User: How does a binder grip a site where greasy methionines and aromatic rings lie among charged, polar loops? The target is a DUF2141 domain-containing protein from Bacteroidales.

Target sequence: MKTLRMIGLFAALGLSVSLYGQSADVTVVVKGVREAKGKVMVAAGDKAKPQEMIGEMVAVTSTGDVVCVLKNVPVGKTNIYVYQDLNENFQLDMDEQHIPIEPCNTKEKVTIKDGENKFEIKLINVKEMMEKR

Starting minibinder, 66 residues: QRLSEEEAFELLVELAEGYRREAKNNPALRKEYRRRYGEIIEGLGKEPPPNLIKLNFAMYDDPGDQ

Predicted structure:
């Protein structure tokens, strides 16, 4: 009876700890902002399941770095997506060939740990990179 | 016509699922899906909350996929 109670308590305690330790805040430092304009949009998760993603947006008031904090991101492997919405239409704008015309980037297969998480993602301009080839 | 946040969320979910199913690999449909996204967002009549914005990421193609 005492051994069964200890096992049951351990299982219940384990479930409680698991529930509390399943998400964490994630600081995303978006680097290489060239224009103090619009908003930076950041999301963590799988874009195939956008309802399950954690997203945030931050107004851009200076060039350089923009810091965004995502709250309650599930612990484990995920992807981080970022773009700068220059004209505030709330989309990543594309040209006729479906090439991004706004700064963006992705950091794939990152691991979110219980505790402190900080990632740096540099914005790129895809059209500029393609034109310089 | 103004949409509630709940109505917009439901429409954007359907749009995101439809995009992945039929538009991702069809350039003509991609543009129409993006137009419809903008239409739903306009229907709110206010700045969308992050919970709606995240649904746009279903139509986000990674730069490395180009």
């Amino acid at each position: 009876m005492k051994t069964l109670r200890m096992i049951g308590l351990f299982a219940a305690l384990g479930l409680s700890v698991s529930l509390y330790g399943q998400s964490a805040d994630v600081t995303v430092v978006v680097k290489g902002v060239r224009e103090a304009k619009g908003k930076v949009m950041v999301a963590a998760g799988d874009k195939a399941k956008p309802q399950e993603m954690i997203g945030e947006m931050v107004a851009v008031t200076s060039t350089g770095d923009v810091v965004c904090v995502l709250k309650n991101v599930p612990v484990g492997k995920t992807n981080i997506y970022v773009y700068q919405d220059l004209n505030e239409n709330f989309q990543l704008d594309m040209d006729e060939q479906h090439i991004p015309i706004e700064p963006c980037n992705t950091k794939e297969k990152v691991t979110i740990k219980d505790g402190e998480n900080k990632f740096e993602i540099k914005l790129i301009n895809v059209k500029e990179m393609m034109e310089k080839r | 016509q103004r949409l509630s946040e709940e109505e917009a969320f439901e429409l954007l979910v359907e749009l995101a699922e439809g995009y992945r199913r039929e538009a991702k690999n069809n350039p003509a449909l991609r543009k129409e899906y993006r137009r419809r996204y903008g239409e739903i967002i306009e229907g709110l009549g206010k700045e969308p909350p992050p919970n709606l914005i995240k649904l746009n990421f279903a139509m986000y193609d990674d730069p490395g996929d180009q």

Reply: It has to cover nonpolar surface while giving partners to the polar groups it takes out of water. Every structure and binding outcome here is computed, not measured.

User: Take the starting design as the parent sequence. Is the Y37Q/N51E mutant affinity-enhancing, affinity-reducing or neutral?

Reply: Affinity-enhancing, by prediction. In binder helix 2, Tyr37 hydrogen-bonds to the backbone of target Phe90, whereas Gln37 bonds to target Gln91. Binder Ile41 now rests against both, perhaps because the slimmer glutamine leaves room. Position 51 has no steady contact before or after, but its effect cannot be separated. Both substitutions enter the parent sequence.

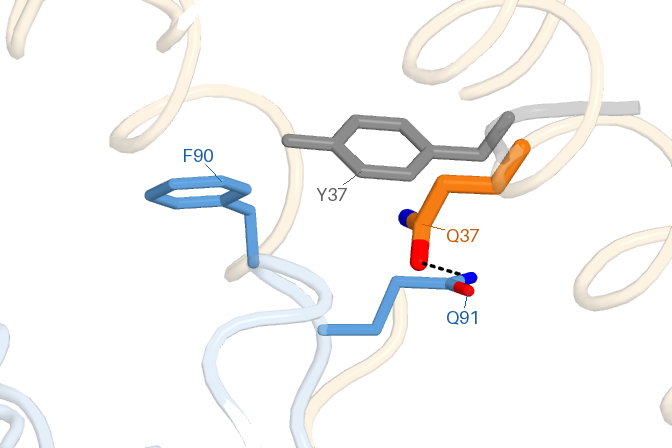
Y37Q beside target Phe90 and Gln91, with the old side chain gray, the new one orange and target residues blue. Throughout, dashed lines are the polar contacts of just the one model drawn; some don't hold up in repeat predictions, and the text doesn't count them.

User: What's the binding verdict on R30P/R34A/L55Y/F57I?

Reply: Unfavorable: far weaker predicted binding, with no reliable placement on the target. In the parent sequence, binder Phe57 sits among target Met41, Val42, Ala43, Met53, Tyr81 and Tyr83. Isoleucine may fill that pocket poorly and proline may distort helix 2, but the four substitutions are confounded.

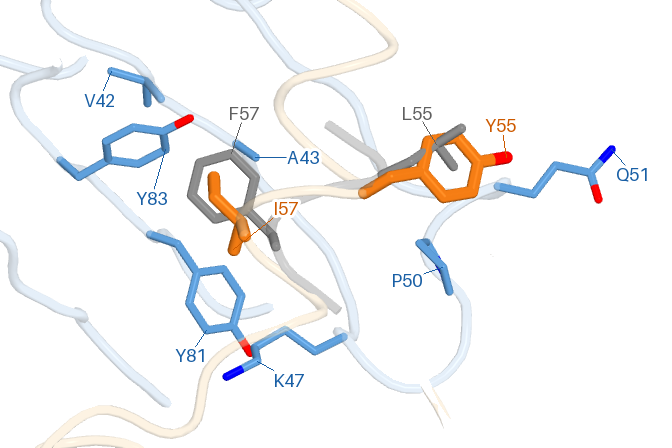
F57I and L55Y near target Pro50, Gln51, Tyr81 and Tyr83.

User: Does I41L/M59L bind more or less avidly than the parent sequence?

Reply: More avidly, as modelled, so both substitutions carry forward. Leu41 keeps target Phe90 but leaves Gln91, and Leu59 loses methionine's faint contacts. Elsewhere, binder Phe9 gains target Gln51, while binder Tyr60 loses hydrogen bonds. These mixed changes do not clearly explain the gain.

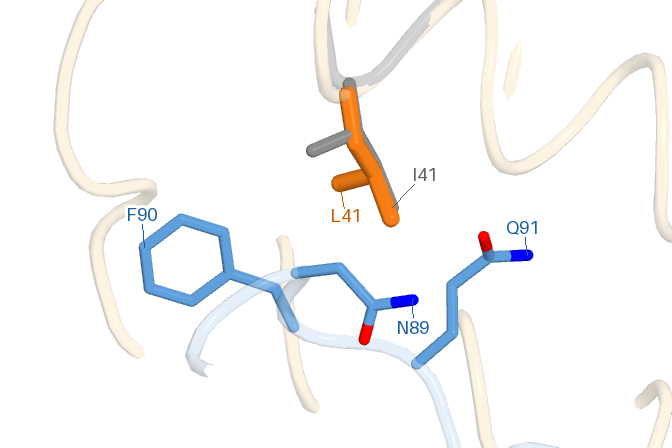
I41L beside target Asn89, Phe90 and Gln91.

User: What does L41V/K54R do to affinity?

Reply: It sharply reduces predicted affinity. Val41 still meets target Phe90. In helix 3, Arg54 touches target Met53 but loses lysine's hydrogen bonds to the Gln51 and Met53 backbones. The contacts alone do not establish why the drop is so large.

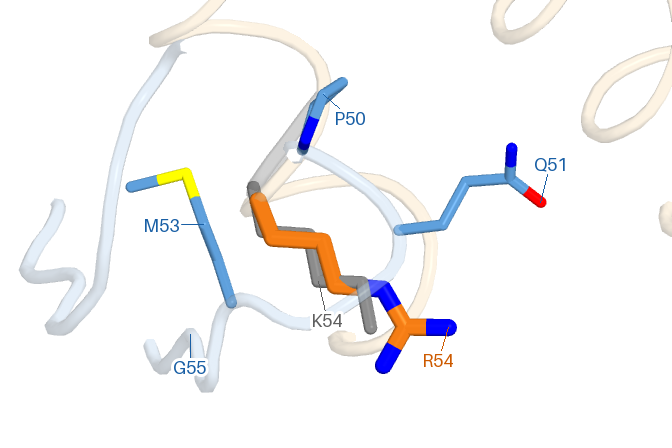
K54R near target Gln51 and Met53.

User: After E10R/L41I/N56S/D61P, does the binder attach better?

Reply: Yes, it is predicted to attach better, and this becomes the parent sequence. Asp61 only grazes target Lys47, whereas Pro61 lies against target Met94 and Pro100, plausibly a better nonpolar match that also stiffens the binder's loop. Position 56 switches its hydrogen bond from the target's Phe90 backbone to Tyr83. Ile41 regains target Gln91, and position 10 makes no steady contact. No substitution earns sole credit.

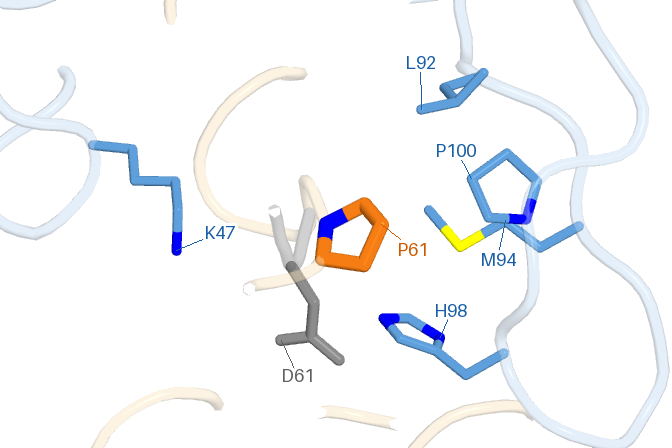
D61P near target Lys47, Met94 and Pro100.

User: How would you classify R2E/K54P/L59M/Y60F?

Reply: Neutral in the prediction, so the parent sequence stays. Pro54 loses lysine's hydrogen bonds but lies along target Met53, Ile54 and Gly55. Phe60 loses tyrosine's bonds to target Val82, Asn105 and Thr106, yet its ring stays against Tyr81, Tyr83 and Leu92. Contacts at binder positions 2 and 59 are unchanged. Packing may offset the missing bonds.

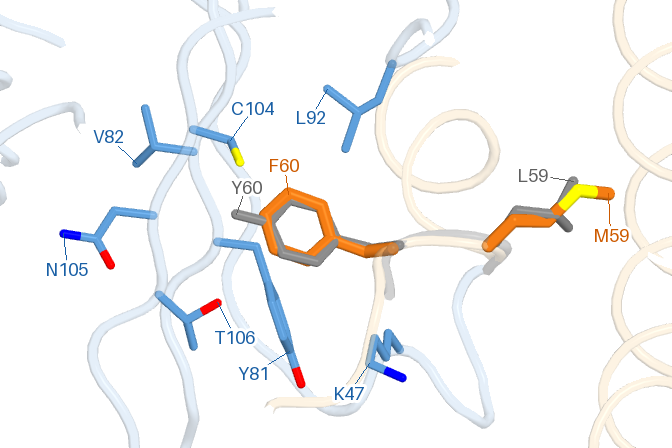
Y60F and L59M with target Tyr81, Leu92 and Asn105.

User: What's the verdict on Y19R/I53P/F57Y/Q66R?

Reply: Unfavorable: computed binding is far weaker, and no dependable complex emerges. The parent's Ile53 covers target Met41, Met57 and Phe90. Proline could disturb that packing, while Tyr57 would bring a hydroxyl into a largely nonpolar pocket. The other substitutions may also contribute.

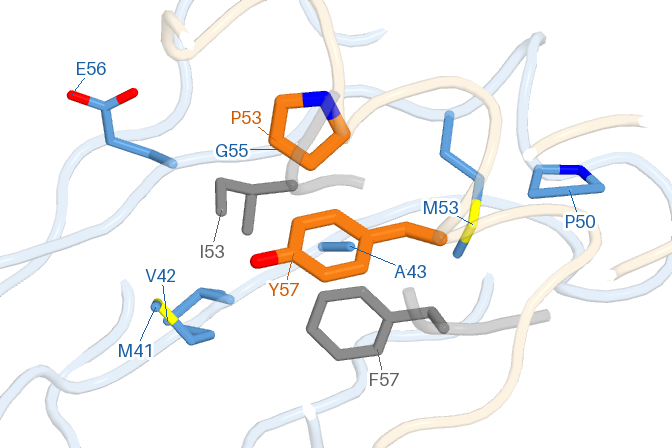
F57Y and I53P laid onto the earlier design's pose, near target Met41, Ala43 and Met53.

User: Does E47V/L55Y bind more or less avidly?

Reply: Less avidly, by prediction. Binder Glu47, in a loop, forms a salt bridge with target Lys39 and touches Met57 and Phe90. Valine keeps only Phe90. Tyr55 retains leucine's partners, target Pro50 and Gln51, so the lost charge pair is the likelier cause.

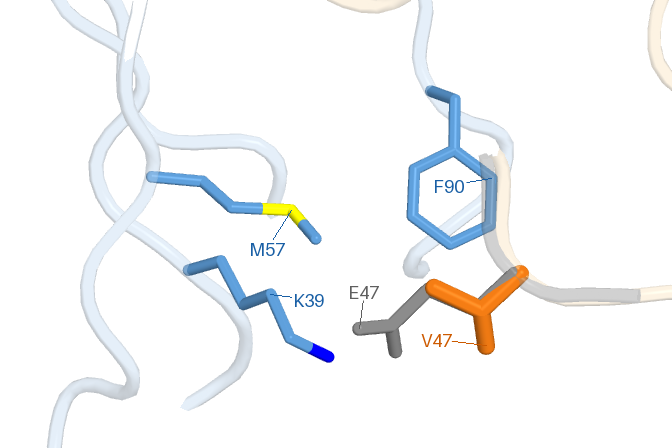
E47V beside target Lys39, Met57 and Phe90.

User: How does R30M/R34V/L55A/Y60F affect affinity?

Reply: It greatly reduces modelled affinity. Val34 loses arginine's reach to target Met94, Asp95 and His98, and Ala55 gives up most of leucine's packing. Met30 still meets target His98. Since Y60F also appears in a neutral mutant, the shortened side chains at 34 and 55 are stronger suspects.

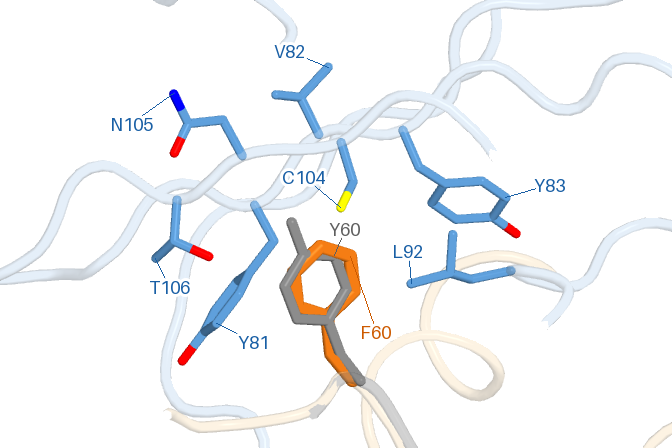
Y60F among target Tyr81, Tyr83, Leu92 and Cys104.

User: Does R30K/E47A attach better than the parent sequence?

Reply: No, it is expected to attach less well. Lys30 preserves contact with target His98, but Ala47 loses target Lys39 and Met57. This again suggests that glutamate is useful here, despite the like charge of target Glu88 nearby.

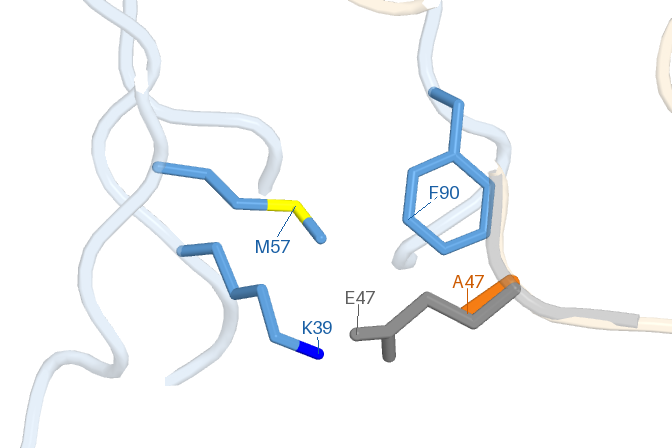
E47A with target Lys39, Met57 and Phe90.

User: Is A16G/I53R/S56P/L59Y enhancing, reducing or neutral?

Reply: Strongly affinity-reducing, as computed. Arg53 gains a salt bridge to target Glu56 but abandons Met41 and Phe90. Gly16, Pro56 and Tyr59 lose target Pro50, Tyr83 and His98, respectively. The new charge pair apparently cannot repay those losses, and glycine and proline may also weaken the helices.

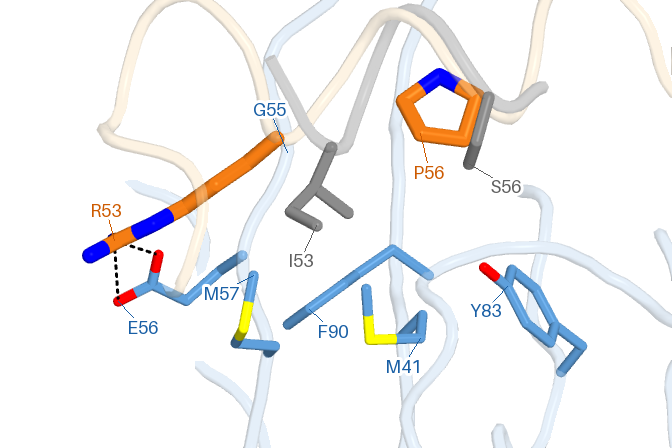
I53R and S56P near target Met41, Glu56, Tyr83 and Phe90.

User: What's the binding verdict on P61M/G64D?

Reply: Unfavorable: much weaker predicted binding. Met61 keeps target Met94 but loses Pro100. Asp64 puts a negative charge near target Glu108, where glycine makes no steady contact. Repulsion and a looser loop may outweigh a new salt bridge from binder Asp65 to target Lys47.

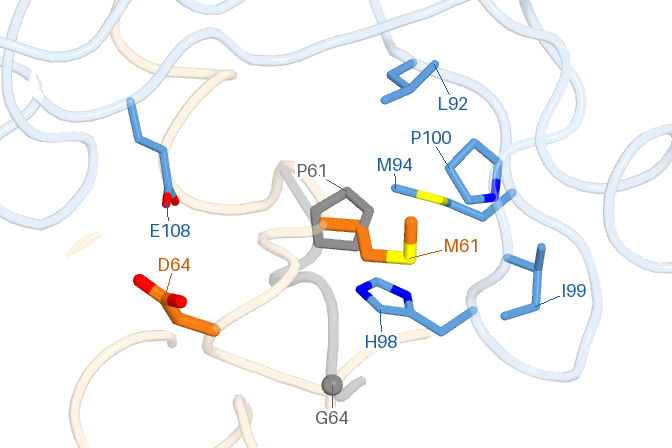
P61M and G64D with target Met94, Pro100 and Glu108.

User: Does P48F/F57Y bind less or more avidly?

Reply: Far less avidly in the prediction, with no trustworthy bound arrangement. The parent's Pro48 leans on target Phe90 and may shape its own loop. Suspicion again falls on a hydroxyl at binder position 57, though neither substitution is isolated.

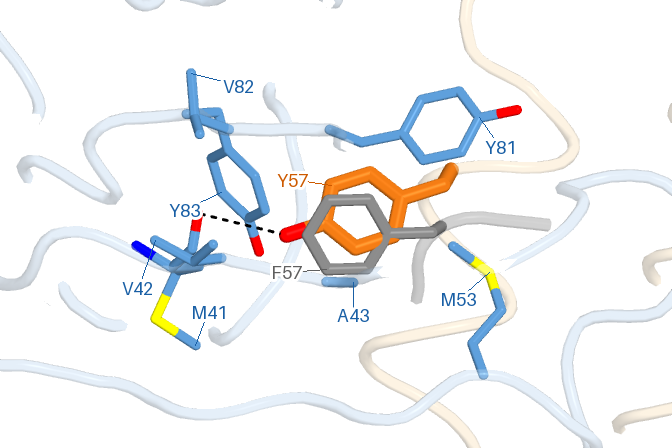
F57Y among target Met41, Met53, Tyr81 and Tyr83.

User: What does R34A/G38Y do to affinity?

Reply: It reduces predicted affinity. Ala34 keeps its backbone hydrogen bond to target Gln91 but loses arginine's contacts with Met94, Asp95 and His98. Tyr38 reaches target Asn89, where glycine only brushes Gln91, and that seems insufficient compensation.

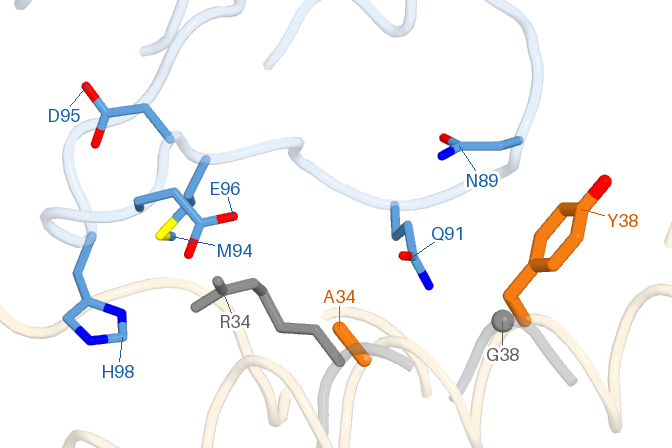
R34A and G38Y near target Asn89, Gln91, Asp95 and His98.

User: After A58Y/Y60H, does the binder attach better?

Reply: No, it is modelled to attach less well. His60 keeps several hydrogen bonds but loses tyrosine's packing against target Leu92 and Cys104. Tyr58 gives up alanine's contact with target Pro50 and only skims Lys47. Histidine may be too small and polar at 60, or tyrosine too bulky at 58.

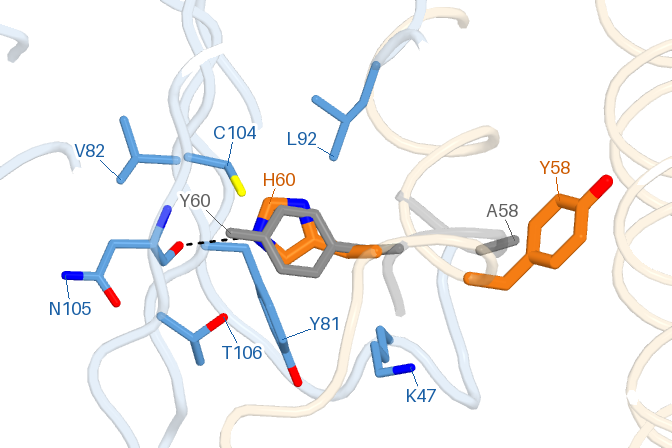
Y60H and A58Y with target Lys47, Tyr81, Leu92 and Cys104.

User: How would you classify E47K/P48T?

Reply: Strongly affinity-reducing, by prediction. Lys47 loses all of glutamate's steady contacts, plausibly because target Lys39 now repels it. Thr48 still touches target Phe90 but lacks proline's rigidity.

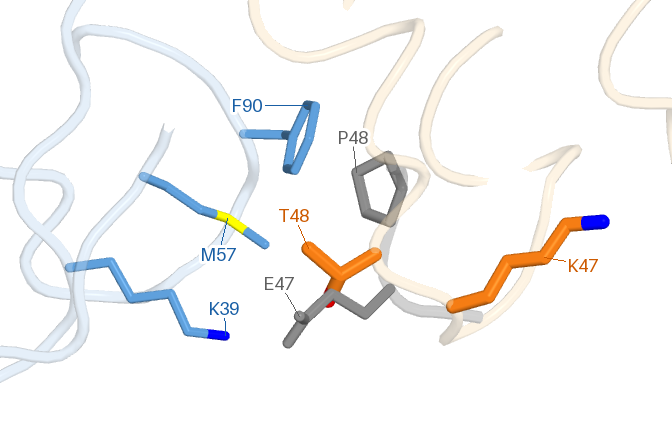
E47K and P48T beside target Lys39, Met57 and Phe90.

User: What's the verdict on F57D/L59R?

Reply: Unfavorable: far weaker computed binding, without a credible docked structure. Aspartate replaces the pocket-filling ring with a charge that is probably costly to bury. The parent's Leu59 bonds to target His98 through its backbone, so the effect of arginine there is less clear.

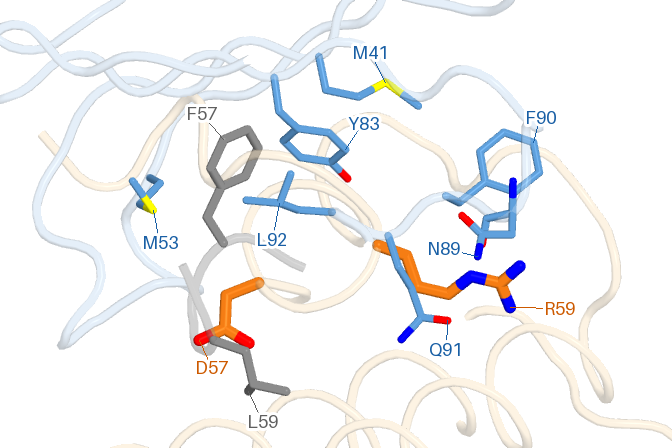
F57D and L59R laid onto the earlier design's pose, near target Met41, Met53 and Tyr83.

User: Which design comes out best, and what does this target want?

Reply: The best carries E10R/Y37Q/N51E/N56S/M59L/D61P, with Ile41 restored. It is predicted to bind far better than the start, and its modelled interface is confident.

Final sequence: QRLSEEEAFRLLVELAEGYRREAKNNPALRKEYRRRQGEIIEGLGKEPPPELIKLSFALYPDPGDQ

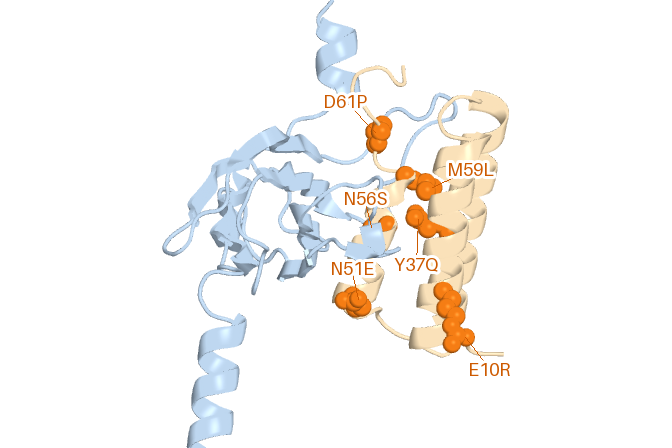
The final complex, with the target pale blue, the binder pale orange and side chains that differ from the start as orange spheres.

The predictions favor a nonpolar center on the binder: Phe57 in the methionine- and tyrosine-lined pocket, Ile53 and an isoleucine or leucine at 41 against target Phe90, and tyrosine or possibly phenylalanine at 60. Binder Leu55 and Ala58 cover target Pro50, while Pro48 and Pro61 supply packing from the loops.

Around the rim, they favor binder Glu47 facing target Lys39, the long Arg34 reaching target Asp95 and His98, and the neutral hydrogen-bonding Gln37 and Ser56.

They disfavor mutants that replace Phe57, remove or reverse the charge at 47, shorten Arg34, put proline or arginine at 53, or bring an acid near target Glu108. Because every mutant combines substitutions, these preferences are inferences, firmest where they recur, at binder positions 34, 47 and 57.